# Mutating a minibinder against a CPCC family protein

The target is a bacterial CPCC family cysteine-rich protein.

Target sequence: MGSGRRRRRGRRVSCPCCRHRTLAKRGDYVICPVCFWEDDGSDDLDRVGGPNGDLTLAQARRNYAALGACEEEFRHAVREPHPAERRGTWTRLDQ

Starting minibinder: QEKITITKLKNSPLYEFKVEKDGYTYTYYGAYDGEDVDDNYIWVPATRIAKGRLRKVNLLVPKQ

The predicted pose of the binder on its target:
Amino acid sequence: MGSGRRRRRGRRVSCPCCRHRTLAKRGDYVICPVCFWEDDGSDDLDRVGGPNGDLTLAQARRNYAALGACEEEFRHAVREPHPAERRGTWTRLDQ
Amino acid sequence: QEKITITKLKNSPLYEFKVEKDGYTYTYYGAYDGEDVDDNYIWVPATRIAKGRLRKVNLLVPKQ
């Protein structure tokens, strides 16, 4: 009776911009809540003309590192990743 | 500081999720249901209307 209901976990995939596990699936045109990149499934660093307009993935990654969002416009819309959304623990935070 | 205000819409299965941060308010709509994140939170598939388009996001929302 209750099999398979809302217990699905661990199926989260990484946003190509912030790399946190904030997407259910690539290519669904869902905005990552942590960096606000809209994911059309492309991993092309230089692509323009998608849902993010003239913003390339390469620039979005630089913006996230500097500002905490893929563009300055979204600095107040984003949030920190939840611990369950973070990548694994091998991030070199102690360097 | 981030706050979320959750309001059930009248005559609708949808909820309004107002997310406030740094004096800004962002409003999203969705059913209060979704994939588990952990024991306390779910992802709610929600939408925001921006620039005349529906924009999809998975909101991090406390479980009821």

Every structure and outcome here is a computed prediction, and binding has not been measured.

## R55Y and L60Q

Combining R55Y with L60Q gives a variant expected to be a far weaker binder than the starting design, our first incumbent. In the binder's sixth strand, R55 lies against target I31 and forms a salt bridge with target E38, while L60 rests on target R79 and H82. The variant cannot be placed reliably on the target. Losing either the charge pair or the nonpolar contact could be responsible.

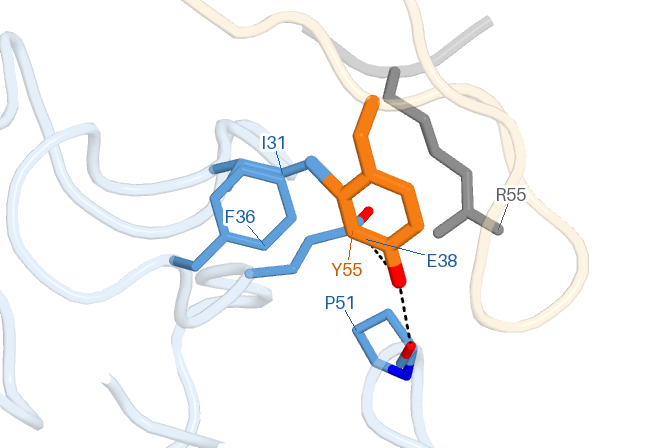
R55Y is shown with the old side chain in gray, the new one in orange, and target I31, F36, E38 and P51 in blue. In every panel, a dashed line is a polar contact in that particular model; only those that persist from model to model count as bonds in the text.

## D22S and E35G

With D22S and E35G, much weaker binding is expected. The binder's loop residue D22 hydrogen-bonds to target H76, and its E35, in strand 4, pairs with target R8. No dependable complex emerges once both acids are gone, and their effects cannot be separated.

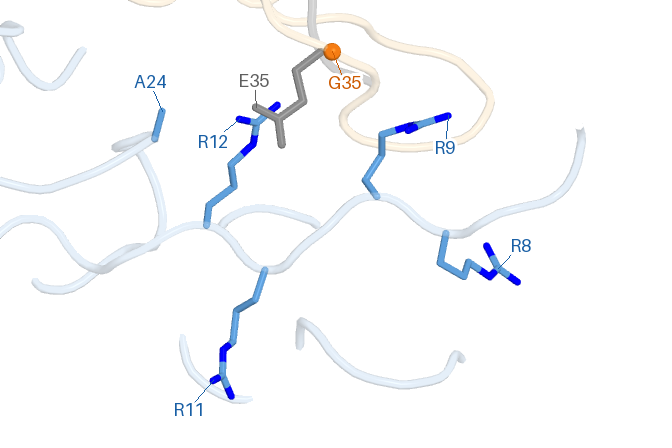
E35G appears with target R8, R9, R11 and R12.

## E2R and D36S

The E2R and D36S variant is expected to be a much weaker binder. At binder position 2, arginine leans on target R79, which glutamate only grazed. In strand 4, S36 gives up the aspartate's contact with target R9 and merely brushes target R12. Elsewhere, binder R53 loses its salt bridge to target E38. Making the binder more positive may be unfavorable near so many target arginines.

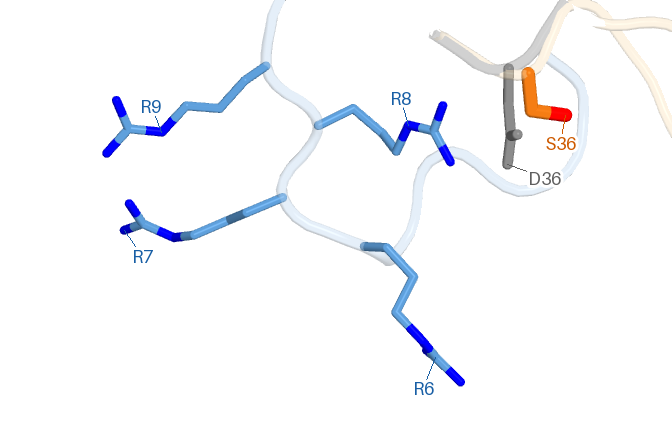
D36S is drawn with target R6, R7, R8 and R9.

## E2Q

On its own, E2Q is expected to make a stronger binder, and this variant becomes the incumbent. The loop glutamine settles against target R79 and hydrogen-bonds to the backbone of target A77 and V78. Unlike a carboxylate, an amide can donate hydrogen bonds as well as accept them, which probably suits this stretch of backbone.

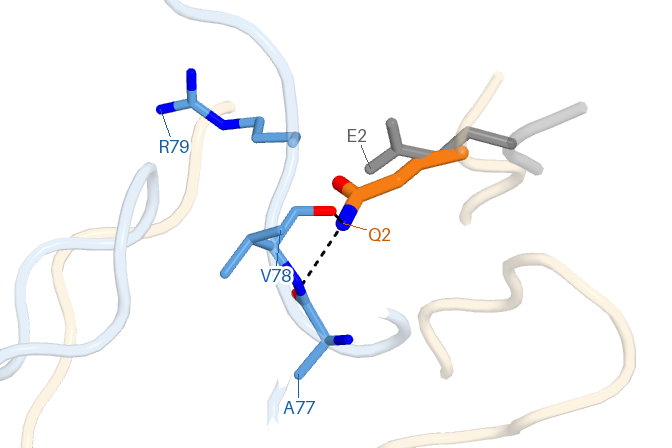
E2Q is shown beside target A77, V78 and R79.

## G34E and D38T

Introducing G34E and D38T yields what is expected to be a far weaker binder than the new incumbent. Binder G34 has no lasting target contact, whereas binder D38 touches and hydrogen-bonds to target H82. The variant's placement is uncertain. The cause might be the loss of the aspartate or of the flexibility that glycine gives its loop.

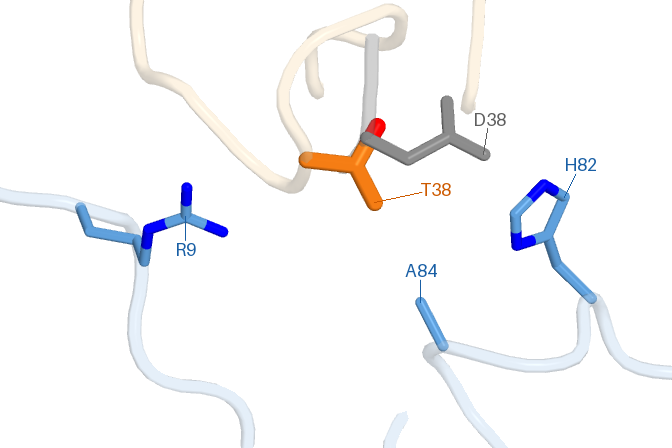
D38T appears with target R9, H82 and A84.

## K21E

The single mutation K21E is expected to weaken binding sharply. From strand 2, binder K21 hydrogen-bonds to the backbone of target V78, but glutamate only skims target H76 and V78. Lysine can donate to a backbone carbonyl, a role the shorter, negative side chain presumably cannot fill.

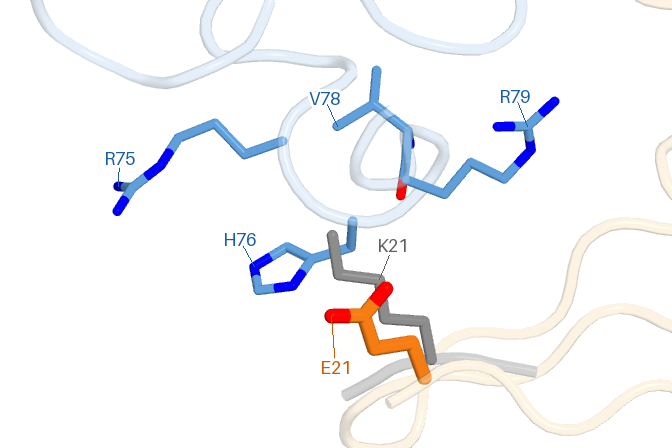
K21E is drawn with target R75, H76, V78 and R79.

## V37Y

A far weaker binder is expected from V37Y. The binder's valine, in strand 4, sits against target H82, and with tyrosine there is no convincing bound arrangement. As this is the only mutation, a reasonable inference is that the site accommodates a large aromatic ring poorly.

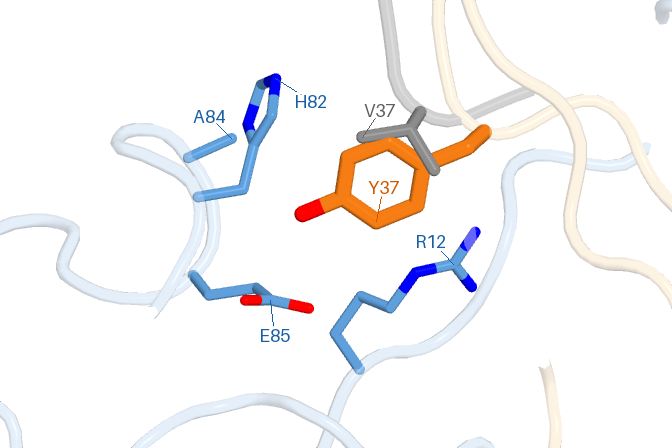
V37Y is shown with target R12, H82, A84 and E85.

## Y41R and R53Y

Together, Y41R and R53Y are expected to produce a much weaker binder. Binder Y41 has only marginal contact with target H82, while binder R53 forms a salt bridge with target E38. Tyrosine cannot preserve that charge pair, but the variant's position is unresolved and either mutation could be at fault.

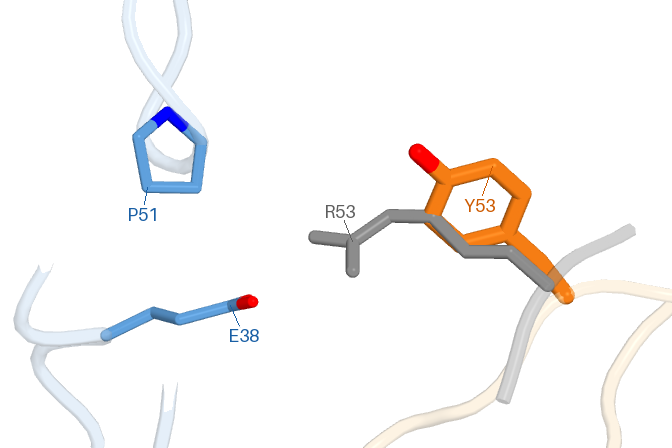
R53Y, laid onto the earlier design's pose, appears with target E38 and P51.

## W43T

After W43T, the design is expected to be a far weaker binder. The tryptophan, in binder strand 5, spreads across target R12, T22, L23 and A24 and hydrogen-bonds to target E85. Threonine retains just a glancing contact with R12. It appears too short to cover this surface or reach the glutamate.

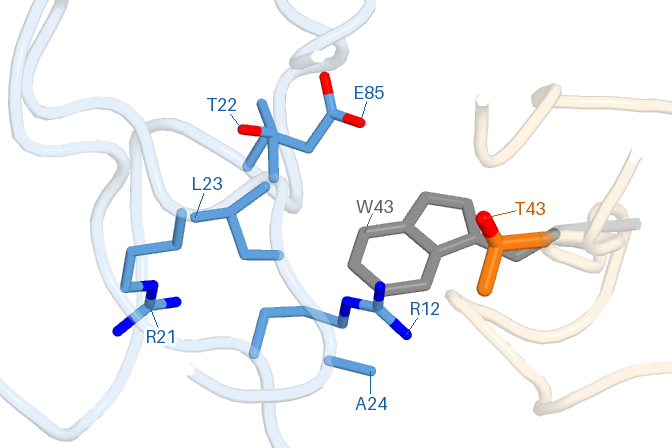
W43T is drawn with target R12, T22, L23, A24 and E85.

## Y26F and D39L

Pairing Y26F with D39L is expected to give much weaker binding. Binder Y26, in strand 3, rests on target A77, and the binder's loop residue D39 lightly touches target R5. Both mutations remove polar groups, but the variant has no reliable placement, and these modest contacts do not explain so large an effect.

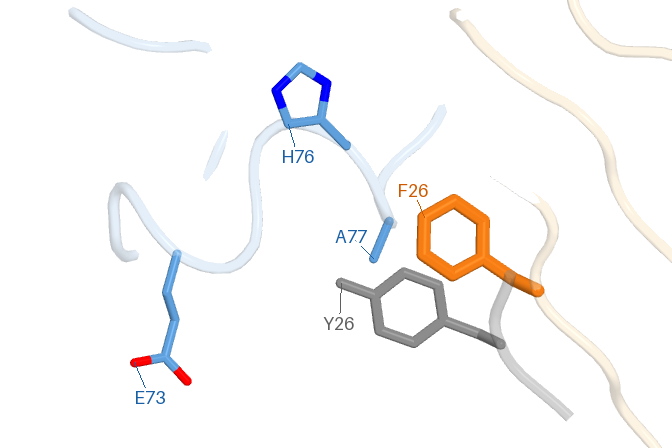
Y26F is shown beside target E73, H76 and A77.

## D36Q and V37W

The variant carrying D36Q and V37W is expected to be a far weaker binder. Binder position 36 trades a backbone hydrogen bond with target R12 for a faint contact with target R9, and position 37 shifts from target H82 to R12. Binder D38 and W43 lose their hydrogen bonds to target H82 and E85, respectively, and binder L60 leaves target R79. The bulky indole may displace its neighbors, although D36Q could contribute.

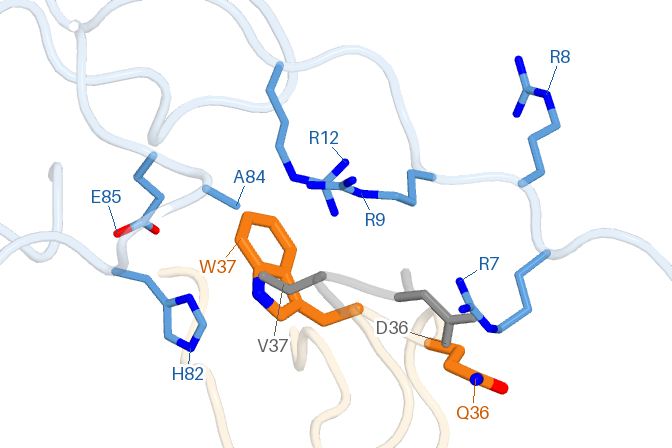
V37W and D36Q appear with target R9, R12, H82 and E85.

## K56S

K56S is expected to leave the design a much weaker binder. In strand 6, binder K56 lies on target V30, pairs backbone to backbone with target I31, and hydrogen-bonds to the backbone of target D28. Serine keeps the V30 and I31 interactions, and binder V57 even gains contact with I31, but the D28 bond disappears. Lysine's reach, and perhaps its charge, therefore seems important.

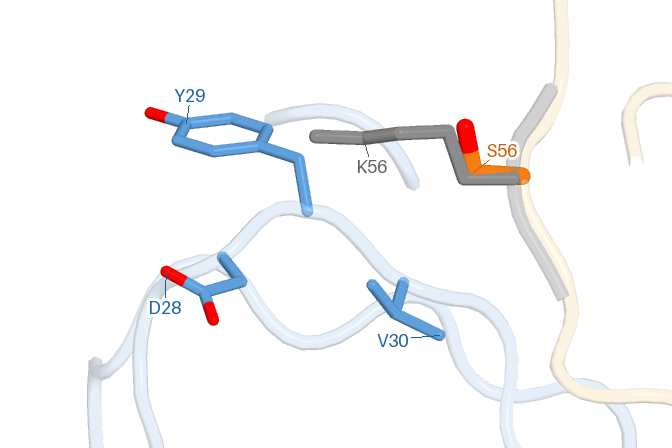
K56S is drawn with target D28, Y29 and V30.

## Y41G and V57G

With Y41G and V57G, the expectation is a far weaker binder. The mutations remove the side chains that skim target H82 and rest on target P33, respectively, and no well-defined complex results. Glycine also favors strands poorly, so the binder's own sheet may suffer.

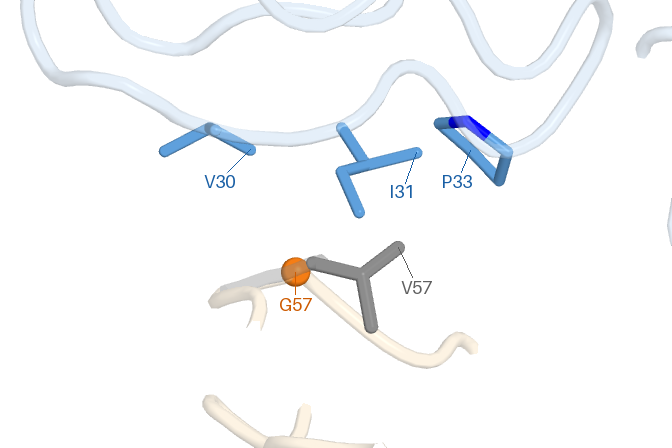
V57G is shown with target V30, I31 and P33.

## Y26M and D38N

Y26M combined with D38N is expected to weaken binding greatly. The binder gives up the ring that meets target A77 and the charge on the side chain that hydrogen-bonds to target H82. Without a trustworthy bound structure, the cause remains open. The earlier variants at these positions also carried a second mutation, so they cannot settle it.

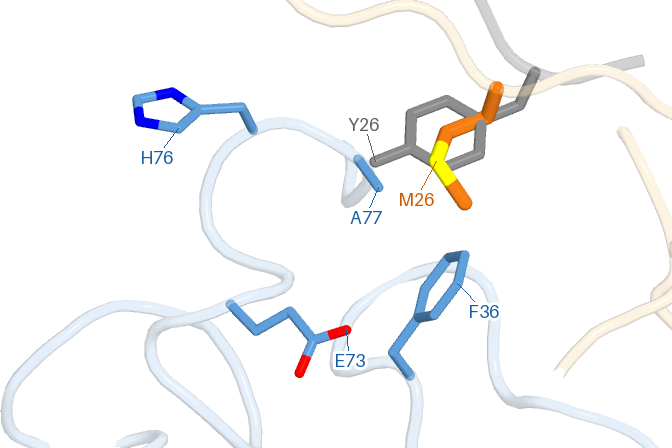
Y26M appears with target F36, E73, H76 and A77.

## Q2E and V37F

Applying Q2E and V37F gives a design expected to be a much weaker binder. Binder position 2 reverts to glutamate and loses its bonds to the backbone of target A77 and V78. Binder F37 touches target R12, H82, A84 and E85, yet the hydrogen bonds from binder D38 and W43 vanish, as in the V37W variant. Crowding by the ring is plausible, but the reversion also undoes an earlier gain.

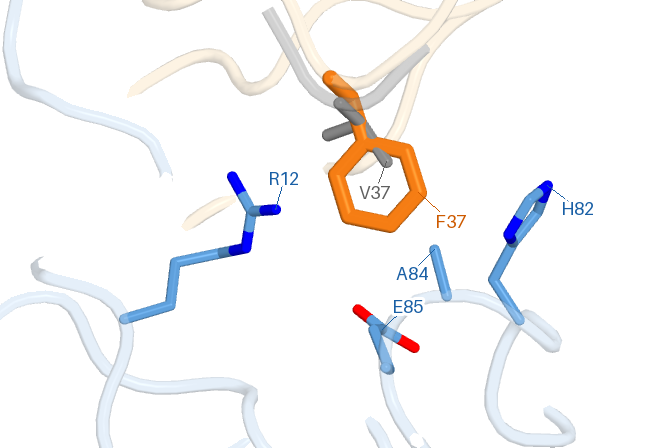
V37F is drawn with target R12, H82, A84 and E85.

## V37L and W43Y

The V37L and W43Y variant is expected to be a stronger binder, and it replaces the incumbent. Binder L37 keeps the contact with target H82 and extends to A84. Binder Y43 covers less surface than tryptophan but still lies against target R12 and hydrogen-bonds to E85, a bond threonine did not make.

Binder D39 gains a salt bridge with target R9, while binder D38 loses its hydrogen bond to target H82, suggesting that this bond is dispensable here. A modest enlargement at 37 may complement a smaller ring at 43, though neither mutation can be credited alone.

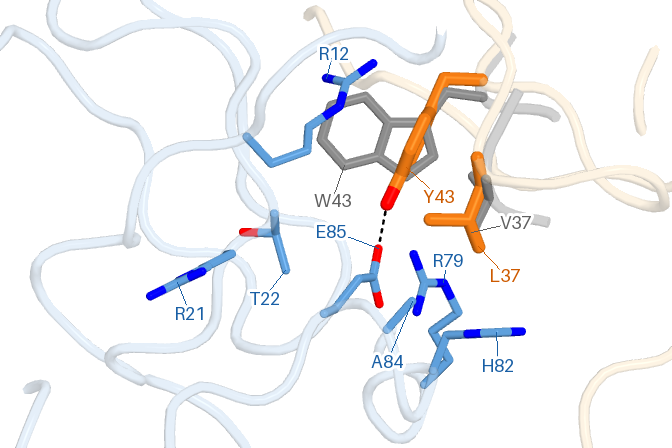
W43Y and V37L are shown with target R12, H82, A84 and E85.

## Y24K and R48L

Adding Y24K and R48L is expected to give a stronger binder than the incumbent, and both are kept. In strand 3, binder K24 lies against target H76 as the tyrosine did. In strand 5, binder L48 meets target F36, whereas arginine had no persistent partner.

Binder A50 now touches target F74, and binder K51 gains a salt bridge with target E71 and close contact with E73. Binder Q2 and K21 lose hydrogen bonds to the backbone of target A77 and R75, respectively. Leucine plausibly suits this aromatic patch, but its share cannot be separated from that of Y24K.

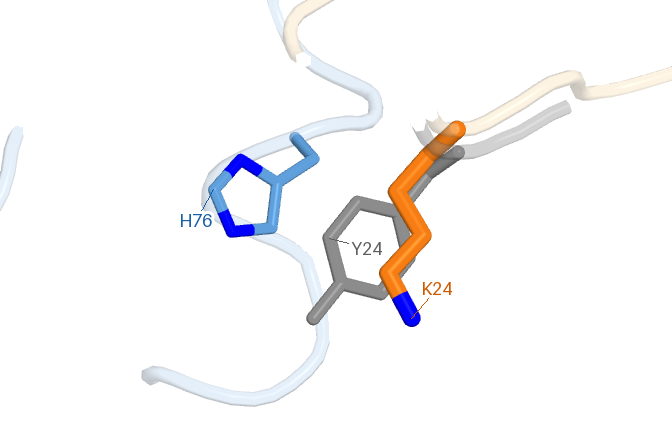
Y24K appears beside target H76.

## E2Q, Y24K, V37L, W43Y and R48L together

The best design overall carries these five mutations. It is expected to be a far stronger binder than the starting design, and its interface is predicted with confidence.

Final sequence: QQKITITKLKNSPLYEFKVEKDGKTYTYYGAYDGEDLDDNYIYVPATLIAKGRLRKVNLLVPKQ

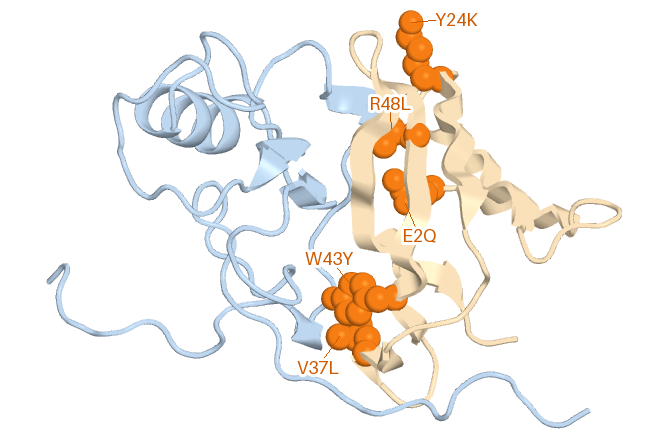
The whole final complex is shown with the target in pale blue, the binder in pale orange, and side chains that differ from the start as orange spheres.

The predictions favor a binder whose sixth strand pairs with the target backbone at I31 and carries long basic side chains: lysine at 56 to reach target D28 and, less certainly, arginines at 53 and 55 facing target E38. Along target H76 to R79, they favor hydrogen-bond donors, with glutamine at binder position 2 and lysine at 21. Binder position 43 appears to need an aromatic ring that can also donate a hydrogen bond to target E85.

Evidence from paired mutations supports medium-sized aliphatic residues on the binder: L37 against target H82 and A84, L48 against target F36, V57 against target P33, and L60 against target R79 and H82. It also suggests retaining binder D22 and Y26, along with the acidic stretch that faces the target's arginine-rich N-terminal region.

The predictions argue against aromatic rings at binder position 37, glutamate at 2 or 21, short side chains at 43 or 56, and replacing the strand residues 41 and 57 together with glycine.